# Fitting a minibinder to a four helix bundle protein

Let's begin with the surface our binder covers: a patch of helices and neighboring loops, where aromatic rings lie among polar and charged side chains. It belongs to our target, a four helix bundle protein from the Bacteroidota/Chlorobiota group.

Here is the target: MSKNFKDLEIWKRGRLLRNEISKLTKTFPSEEKYKLVDQMIRASRSVTANIAEGYGRYHYQENIQFCRHSRGSLTELQDHLTVALDEEYISAEVENEFDNKIEECIRMLNGYIRFLTNSKQSN

And here is the starting minibinder, 74 residues long: MKTKKEVLKEALENDKNGAVEVGKYKVQILVIESGGKKAAGLFLDSSALEEDREEIERLAKEVSSYPVELILMR

Here is the predicted structure of the unmutated complex.
């Protein structure tokens, strides 16, 4: 029996968010393709990639560091969404919807980080 | 139908990450190992009732051969 980062609930939620960001950014003006769209896609992919990479590490502290980077990518996405709102690419309702999804991911990631931190200290 | 205790025992003995249903709650279980020592986290939504959290944690600690911690997703 093997353990896999794909079984992690936080990774599954991050994957859904990543896909929804991809769909959202397809509605943005083509002039943003290599600007805001590129930044949002990179940040959203970093969320799941960092969770996966941390999971593959042997030491708790390395895993925690990658999880913290993932959390940073989530807050970066929140900032990008405010830019999309300010440029009127998305409505306030859509911005709030995505903000709530990101906050859920942050809460789950905070729980995961706390567990890893507690487990490191018990060793 | 398995009891809460049987569900938790099976999940912790199988050493697998995943979600299981314990009573009315979806519980994400994460088993990790470093330096030959195992530990498990049980992740619950913060909306779970305090008495149910305490029961789940108590049962998990009762059946587990290694440290178990309940983590609220706040």
């Amino acid at each position: 029996m093997s353990k896999n980062f794909k079984d992690l609930e936080i990774w599954k939620r991050g994957r859904l968010l990543r896909n929804e960001i991809s769909k959202l950014t397809k509605t943005f003006p083509s002039e943003e393709k290599y600007k805001l769209v590129d930044q949002m896609i990179r940040a959203s992919r970093s969320v799941t990639a960092n969770i996966a990479e941390g999971y593959g590490r042997y030491h708790y502290q390395e895993n925690i560091q990658f999880c913290r980077h993932s959390r940073g990518s989530l807050t970066e996405l929140q900032d990008h969404l405010t830019v999309a709102l300010d440029e009127e690419y998305i409505s306030a309702e859509v911005e709030n919807e995505f903000d709530n999804k990101i906050e859920e991911c942050i809460r789950m990631l905070n729980g995961y980080i706390r567990f890893l931190t507690n487990s490191k200290q018990s060793n | 139908m398995k009891t809460k205790k049987e569900v938790l025992k099976e999940a912790l003995e199988n050493d697998k990450n995943g979600a299981v249903e314990v009573g009315k709650y979806k519980v994400q279980i994460l088993v990790i190992e470093s330096g030959g020592k195992k530990a498990a986290g049980l992740f619950l939504d913060s909306s779970a009732l305090e008495e149910d959290r305490e029961e789940i944690e108590r049962l998990a600690k009762e059946v587990s051969s290694y440290p178990v911690e309940l983590i609220l997703m706040r």

The binder meets this patch mainly with its strands. In each round, a script makes one or more swaps in the best design so far, which I'll call the parent. Structures and outcomes alike are computed rather than measured, with each effect drawn from a comparison of predicted interfaces.

## Round 1: K26Y and A40L

Binder K26, on strand 2, grazes target E9, and A40, on strand 3, grazes target F115. After K26Y and A40L, the binder likely binds as before, so we keep the parent.

The tyrosine finds no lasting contact, and the leucine still only brushes the target. Contacts shift elsewhere, but neither larger side chain seems to add useful packing.

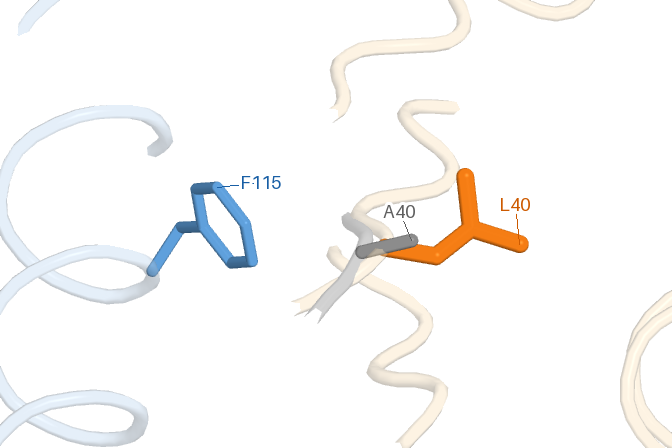
Here is A40L near target F115, with the old side chain gray, the new one orange and the target blue. In every panel, a dashed line is a polar contact in that particular model; the discussion ignores those that don't recur across predictions.

## Round 2: I32L

Binder I32, on strand 2, rests against target Y60 and F115. We try I32L, and predicted binding rises. This becomes the parent.

Leucine keeps both aromatic partners and adds target L116, while binder M73 picks up target R107. Moving the branch one carbon outward probably lets the same hydrophobic bulk fit better.

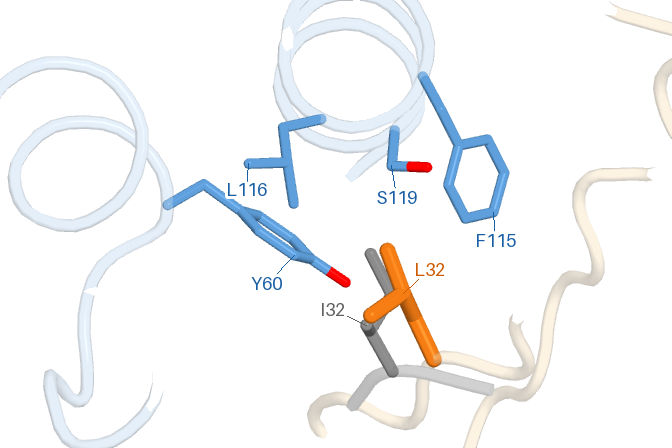
I32L is shown among target Y60, F115, L116 and S119.

## Round 3: Q28E and L30I

Staying on strand 2, binder Q28 lies against target E9, and L30 against target L8, Y112 and F115. What Q28E and L30I produce is much tighter predicted binding, and both carry forward.

Isoleucine keeps the same three partners. Glutamate gains a hydrogen bond to the backbone of target E9, and binder K26 forms a salt bridge with that residue's side chain. Two neighboring glutamates may surprise you, but a carboxylate is a good acceptor for a backbone NH. That could explain the gain, though we can't separate the swaps.

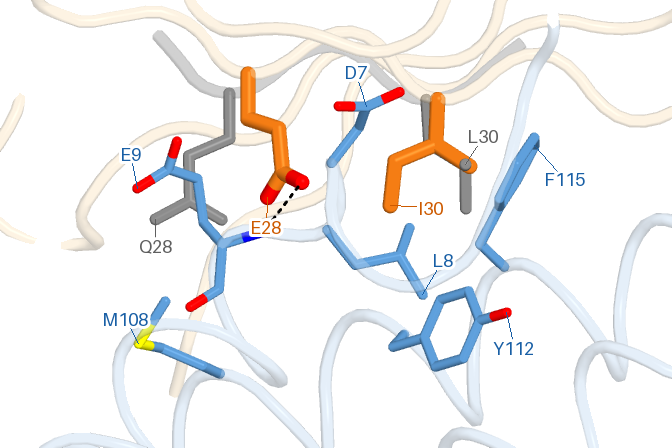
Q28E and L30I appear with target residues including L8, E9, Y112 and F115.

## Round 4: E69Q

On strand 4, binder E69 touches and hydrogen bonds to target N118. If the binder takes on E69Q, its engagement with the target will likely be enhanced. We keep the swap.

Glutamine nestles against target F115 and N118, with hydrogen bonds to N118, S119 and the F115 backbone. An amide can donate as well as accept, which probably suits this stretch of helix better than a carboxylate does.

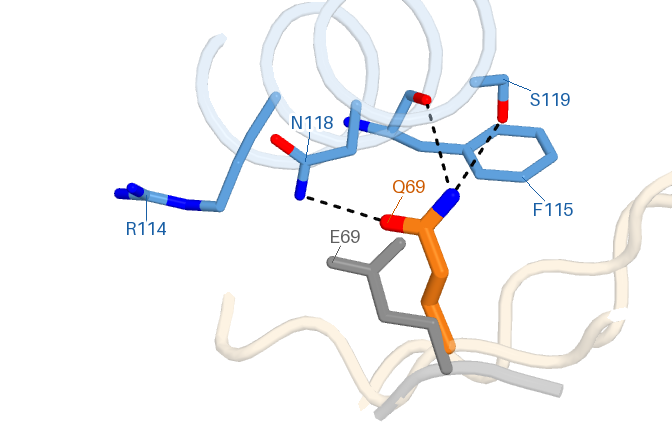
E69Q is drawn beside target R114, F115, N118 and S119.

## Round 5: A39V and F43W

Now to strand 3, where binder A39 skims target Y60, F115 and S119, and F43 sits on target G111, Y112 and F115. After A39V and F43W, the binder likely binds far more loosely. The parent stands.

Valine presses on target F115 and S119, and tryptophan keeps the old ring's partners, so the contacts don't explain the loss. Either added bulk might crowd a snug fit.

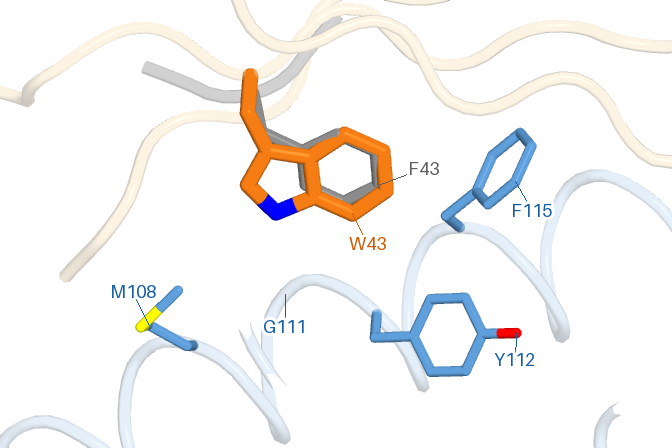
F43W faces target M108, G111, Y112 and F115.

## Round 6: S34F and R74Q

Binder S34, on strand 2, leans on target Y60 and hydrogen bonds to the target's Y58 backbone and, through its own backbone, to target N123. The binder's terminal R74 brushes target R107 and R114. We try S34F with R74Q, and predicted binding holds steady. Neither is kept.

Phenylalanine covers target Y58, H59 and Y60, while glutamine stays peripheral. New packing may simply offset the lost hydrogen bonds.

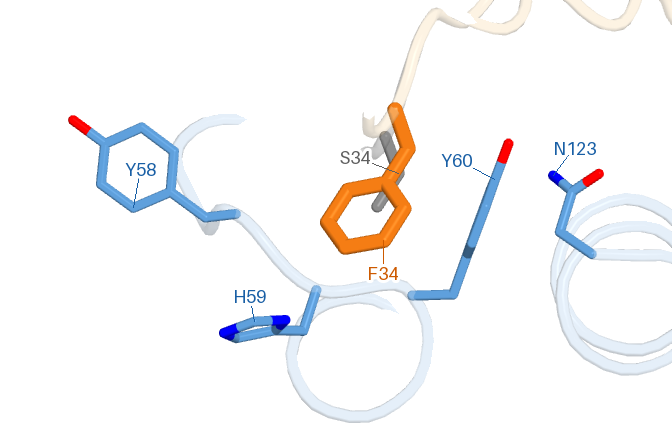
S34F is shown with target Y58, H59, Y60 and N123.

## Round 7: K37Q and I71L

Binder K37, on strand 3, just reaches target Y60 and N123, while I71, on strand 4, covers target G111 and F115. K37Q and I71L produce weaker predicted binding, so we discard them.

Glutamine only grazes target N123, and leucine trades target G111 for R114. Glycine leaves a shallow spot on a helix, and isoleucine may fill it better, although the lost lysine could also matter.

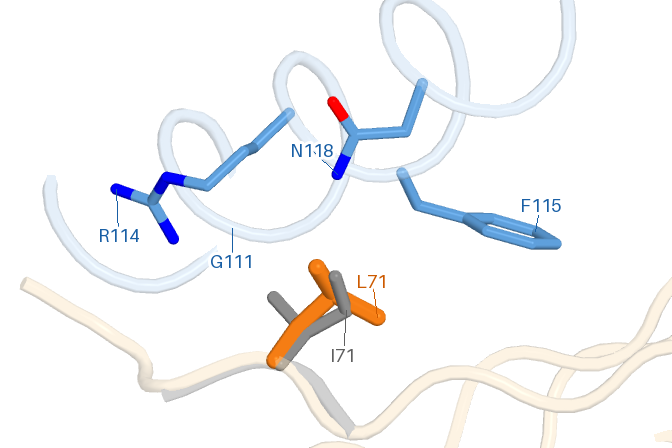
I71L appears beside target G111, R114, F115 and N118.

## Round 8: E28Y

Binder E28 lies against target E9 and hydrogen bonds to its backbone. If the binder takes on E28Y, its engagement will likely be impaired. Glutamate stays.

Tyrosine touches target E9 and M108 and hydrogen bonds to target R13, but the backbone bond is gone. Apparently the extra partners don't make up for it.

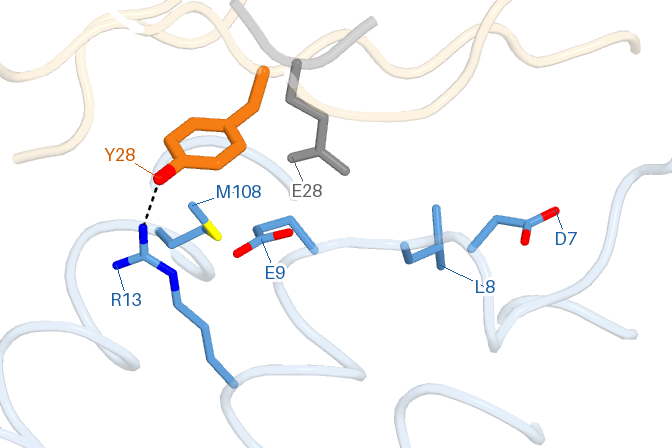
E28Y is drawn with target D7, L8, E9, R13 and M108.

## Round 9: L32G

Binder L32 now sits among three target rings, Y55, Y60 and F115. After L32G, the binder likely binds much more loosely, and we stay with the parent.

Glycine scarcely reaches the rings, and a new backbone hydrogen bond from binder E33 to target Y60 doesn't compensate. Removing the side chain probably leaves a gap and may also loosen the strand.

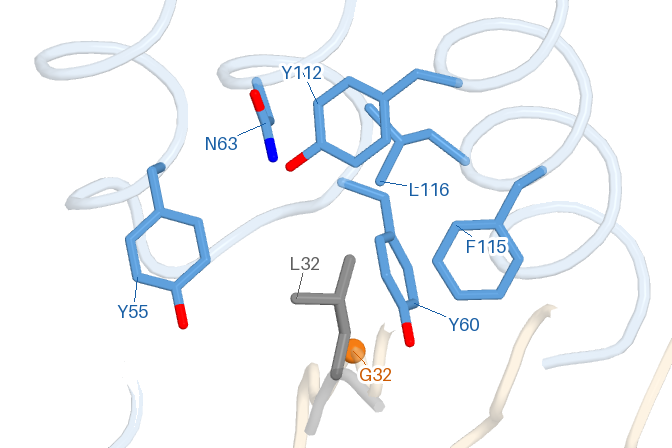
L32G is shown among target residues including Y55, Y60 and F115.

## Round 10: L72F

Binder L72, on strand 4, has no consistent contact with the target. We try L72F, and modelled binding drops. Leucine stays.

The new residue hydrogen bonds to target R114, but through its backbone, which needs no ring. The contacts leave this loss unexplained.

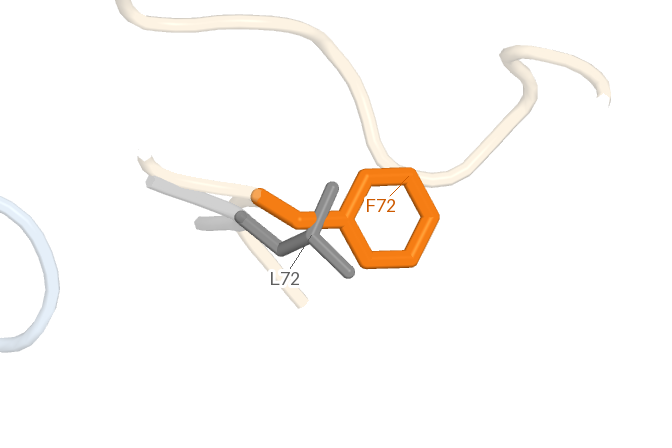
L72F is shown with no target residue near enough to draw.

## Round 11: K26L and G41A

Binder K26 makes that salt bridge with target E9, and G41, on strand 3, lightly meets target F115. What K26L and G41A produce is far weaker predicted binding. Both are dropped.

Leucine loses touch with the target, while alanine presses against target F115. The missing charge pair is a plausible cause, but the new methyl might also crowd the ring.

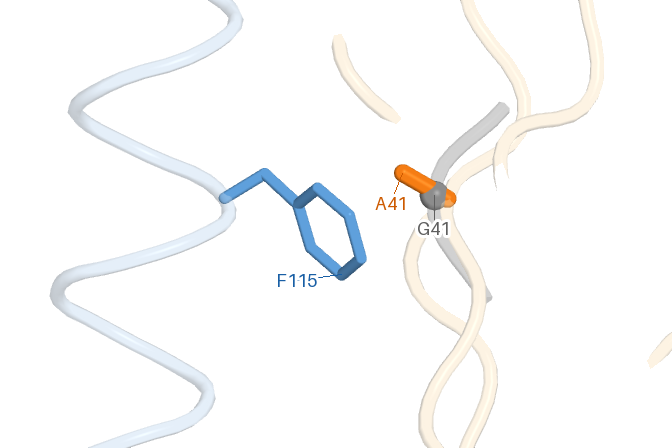
G41A appears next to target F115.

## Round 12: A19V, L32K, G35Q and R74E

Binder A19, on strand 1, grazes target E9, and L32 contacts target Y55, Y60 and F115. In the binder's loops, the G35 backbone hydrogen bonds to target Y58, and R74 skims target R107 and R114. If the binder takes on all four swaps, its engagement will likely be enhanced. They all carry forward.

Valine settles against target E9. Lysine still lies along target Y55 and F115 and adds a hydrogen bond to the Y55 backbone, so its long stem may stand in for leucine. Glutamine spreads over target Y58, H59 and Y60, pairing backbone to backbone with Y58 and bonding to the Y60 backbone. Binder E74 remains marginal. The added contacts plausibly outweigh hydrogen bonds lost at binder N17 and S34, but no single swap can claim the gain.

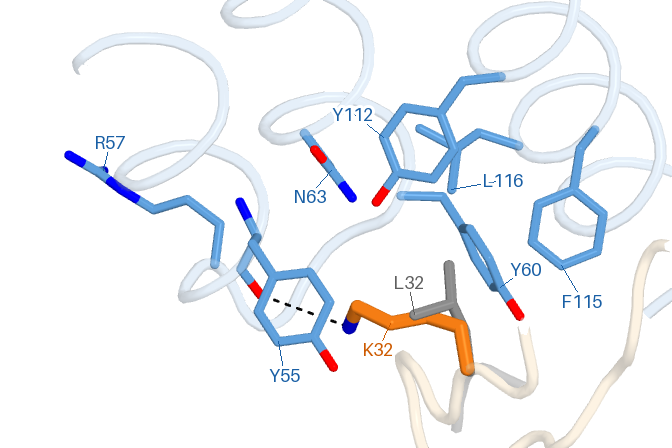
L32K is drawn with target residues including Y55, R57, Y60 and F115.

## Round 13: Q35P

Binder Q35, as we've just seen, holds the target's Y58 to Y60 stretch through packing and hydrogen bonds. We try Q35P, and predicted binding falls. We keep glutamine.

Proline merely brushes target Y58, and binder S34 and K37 lose contacts with target Y60. With no backbone NH and a rigid ring, proline probably prevents the two loops from pairing.

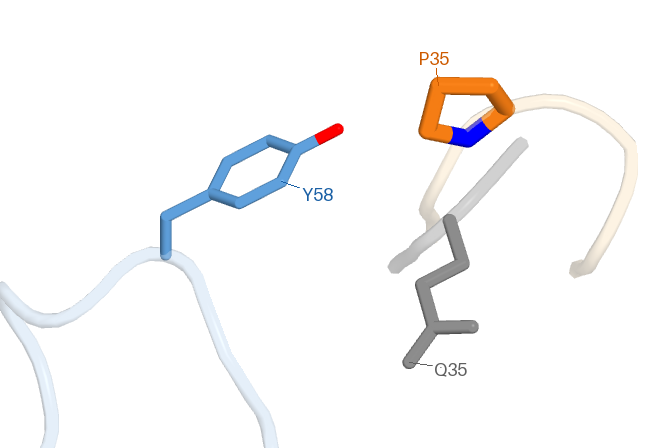
Q35P is shown near target Y58, with the old binder laid onto the new pose.

## Round 14: D15W and E28L

Binder D15, in a loop, now hardly touches target K3, while E28 holds the backbone of target E9. D15W and E28L produce much weaker predicted binding, so the parent stands.

Tryptophan gains no real contact. Leucine still touches target E9, but its side chain cannot hydrogen bond, and binder V19, Q35 and K37 lose contacts too. I suspect the missing carboxylate, though the swaps aren't separated.

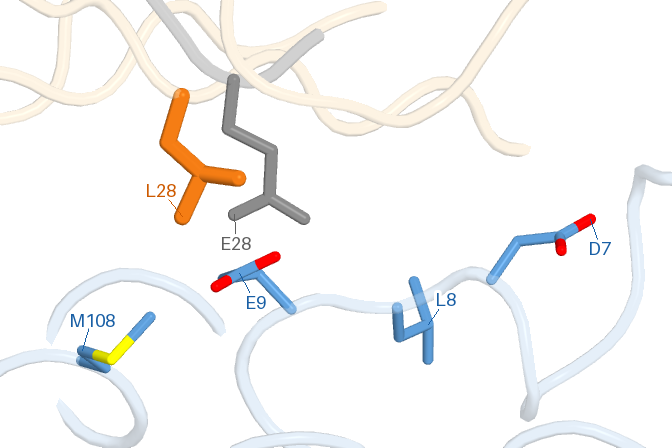
E28L appears with target D7, L8, E9 and M108.

## Round 15: F43I

The ring of binder F43 lies over target G111, Y112 and F115. If the binder takes on F43I, its engagement will likely be severely impaired. Phenylalanine stays.

Isoleucine only skims target G111 and Y112 and loses F115. A shorter, branched side chain apparently can't reach across the space above that glycine.

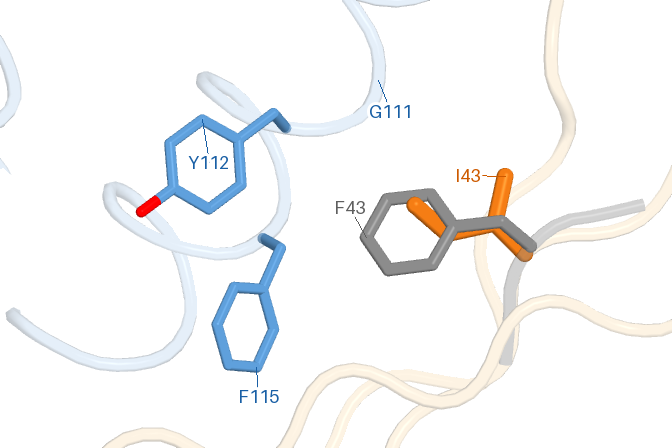
F43I faces target G111, Y112 and F115.

## Round 16: D15Q and E28S

In the parent, binder D15 grazes target K3, and E28 bonds to the backbone of target E9. After D15Q and E28S, the binder likely binds far more loosely. We keep neither.

Glutamine remains at the fringe, and serine hardly reaches target E9. Serine can hydrogen bond, but it is probably too short to do so here.

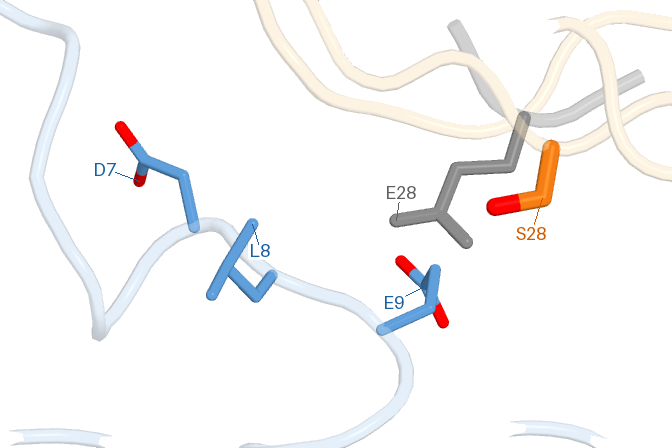
E28S is drawn beside target D7, L8 and E9.

## Round 17: A40I

Binder A40 makes only glancing contact with target F115. We try A40I, and modelled binding holds steady, leaving the parent unchanged.

Isoleucine's contact is just as faint, although binder D15 and V31 pick up target K3. Side chains alternate faces along a strand, so this one may point away from the interface.

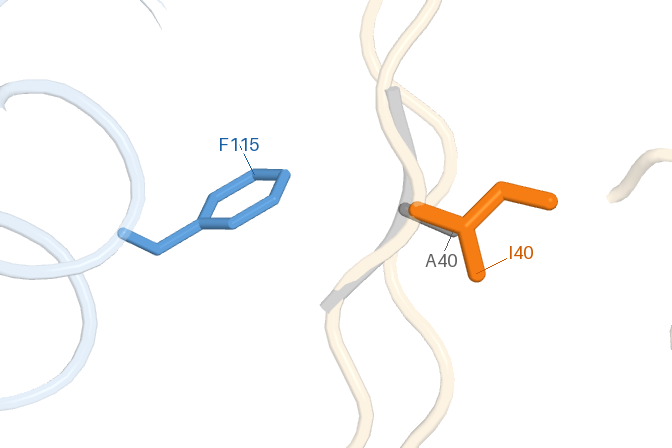
A40I is shown near target F115.

## Round 18: D15T and E28R

Again we have binder D15 brushing target K3, and E28 holding the backbone of target E9. What D15T and E28R produce is far weaker predicted binding. The parent stays.

Threonine has no stable contact. You might expect arginine to pair with target E9, but it only rests there, without a salt bridge or the backbone bond. This suggests the site favors an acceptor over an opposite charge, though losing binder D15 may contribute.

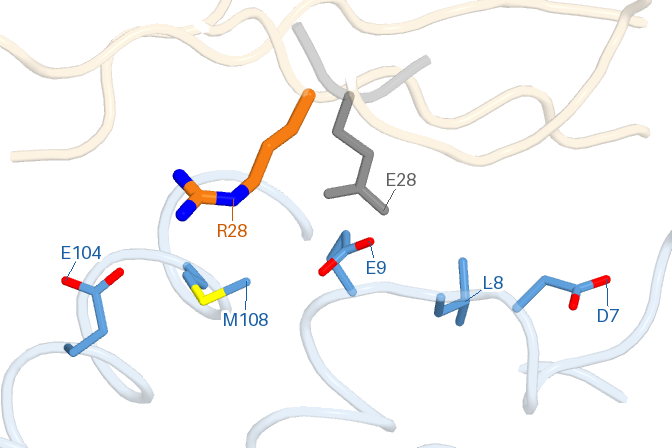
E28R appears with target D7, L8, E9, E104 and M108.

## Round 19: N17I and K37S

Binder N17, on strand 1, rests on target K3 and D7. Binder K37 touches target N123, hydrogen bonds to that residue's backbone, and uses its own backbone to bond to target Y60. If the binder takes on N17I and K37S, its engagement will likely be enhanced. Both are kept.

Isoleucine adds target L8 and Y55 to the old partners, serine hydrogen bonds to target N123, and the backbone of binder N14 bonds to target K3. Wider hydrophobic packing is a reasonable explanation, but either swap could contribute.

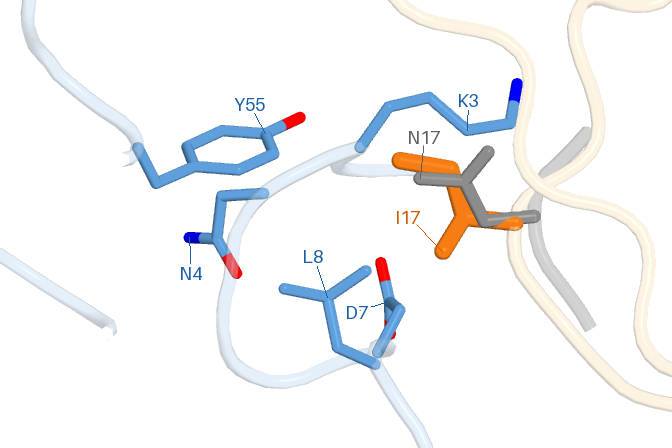
N17I is drawn among target K3, N4, D7, L8 and Y55.

## What this target wants from a binder

That gives us our best design, predicted to bind far better than the start, with a confidently modelled interface. It carries N17I, A19V, Q28E, L30I, I32K (by way of leucine), G35Q, K37S, E69Q and R74E.

Here is its sequence: MKTKKEVLKEALENDKIGVVEVGKYKVEIIVKESQGSKAAGLFLDSSALEEDREEIERLAKEVSSYPVQLILME

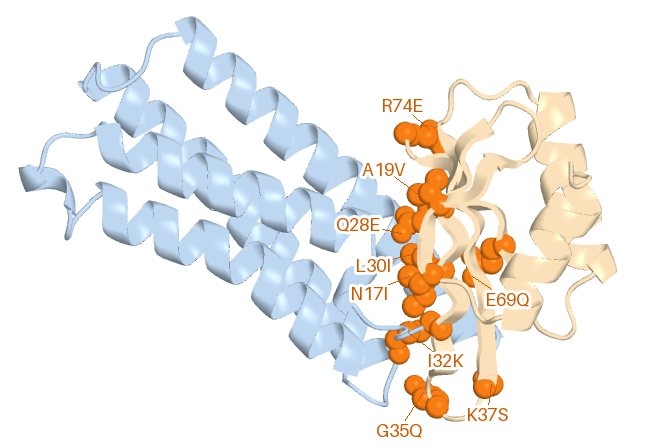
The whole final complex shows the target in pale blue, the binder in pale orange and the changed side chains as orange spheres.

So what should you take home? The predictions favor a closely fitted hydrophobic center over target G111, Y112 and F115, supplied by binder F43, I30 and I71. Binder position 32 wants enough hydrocarbon to reach the target's rings, as leucine or lysine provides.

Around that center, they favor side chains that hydrogen bond to the target's backbone: binder E28 to target E9, binder Q35 to target Y60, and binder Q69 to target F115. Branched hydrophobic residues at binder positions 17 and 19, and lysine at 26, also look useful, though that evidence comes from combined swaps. Extra bulk at position 40 brings no predicted benefit.

Finally, the predictions argue against glycine at binder position 32, proline at 35, isoleucine at 43, phenylalanine at 72, and enlarging 39 and 43 together. At position 28, they favor keeping glutamate, even beside a target residue of the same charge.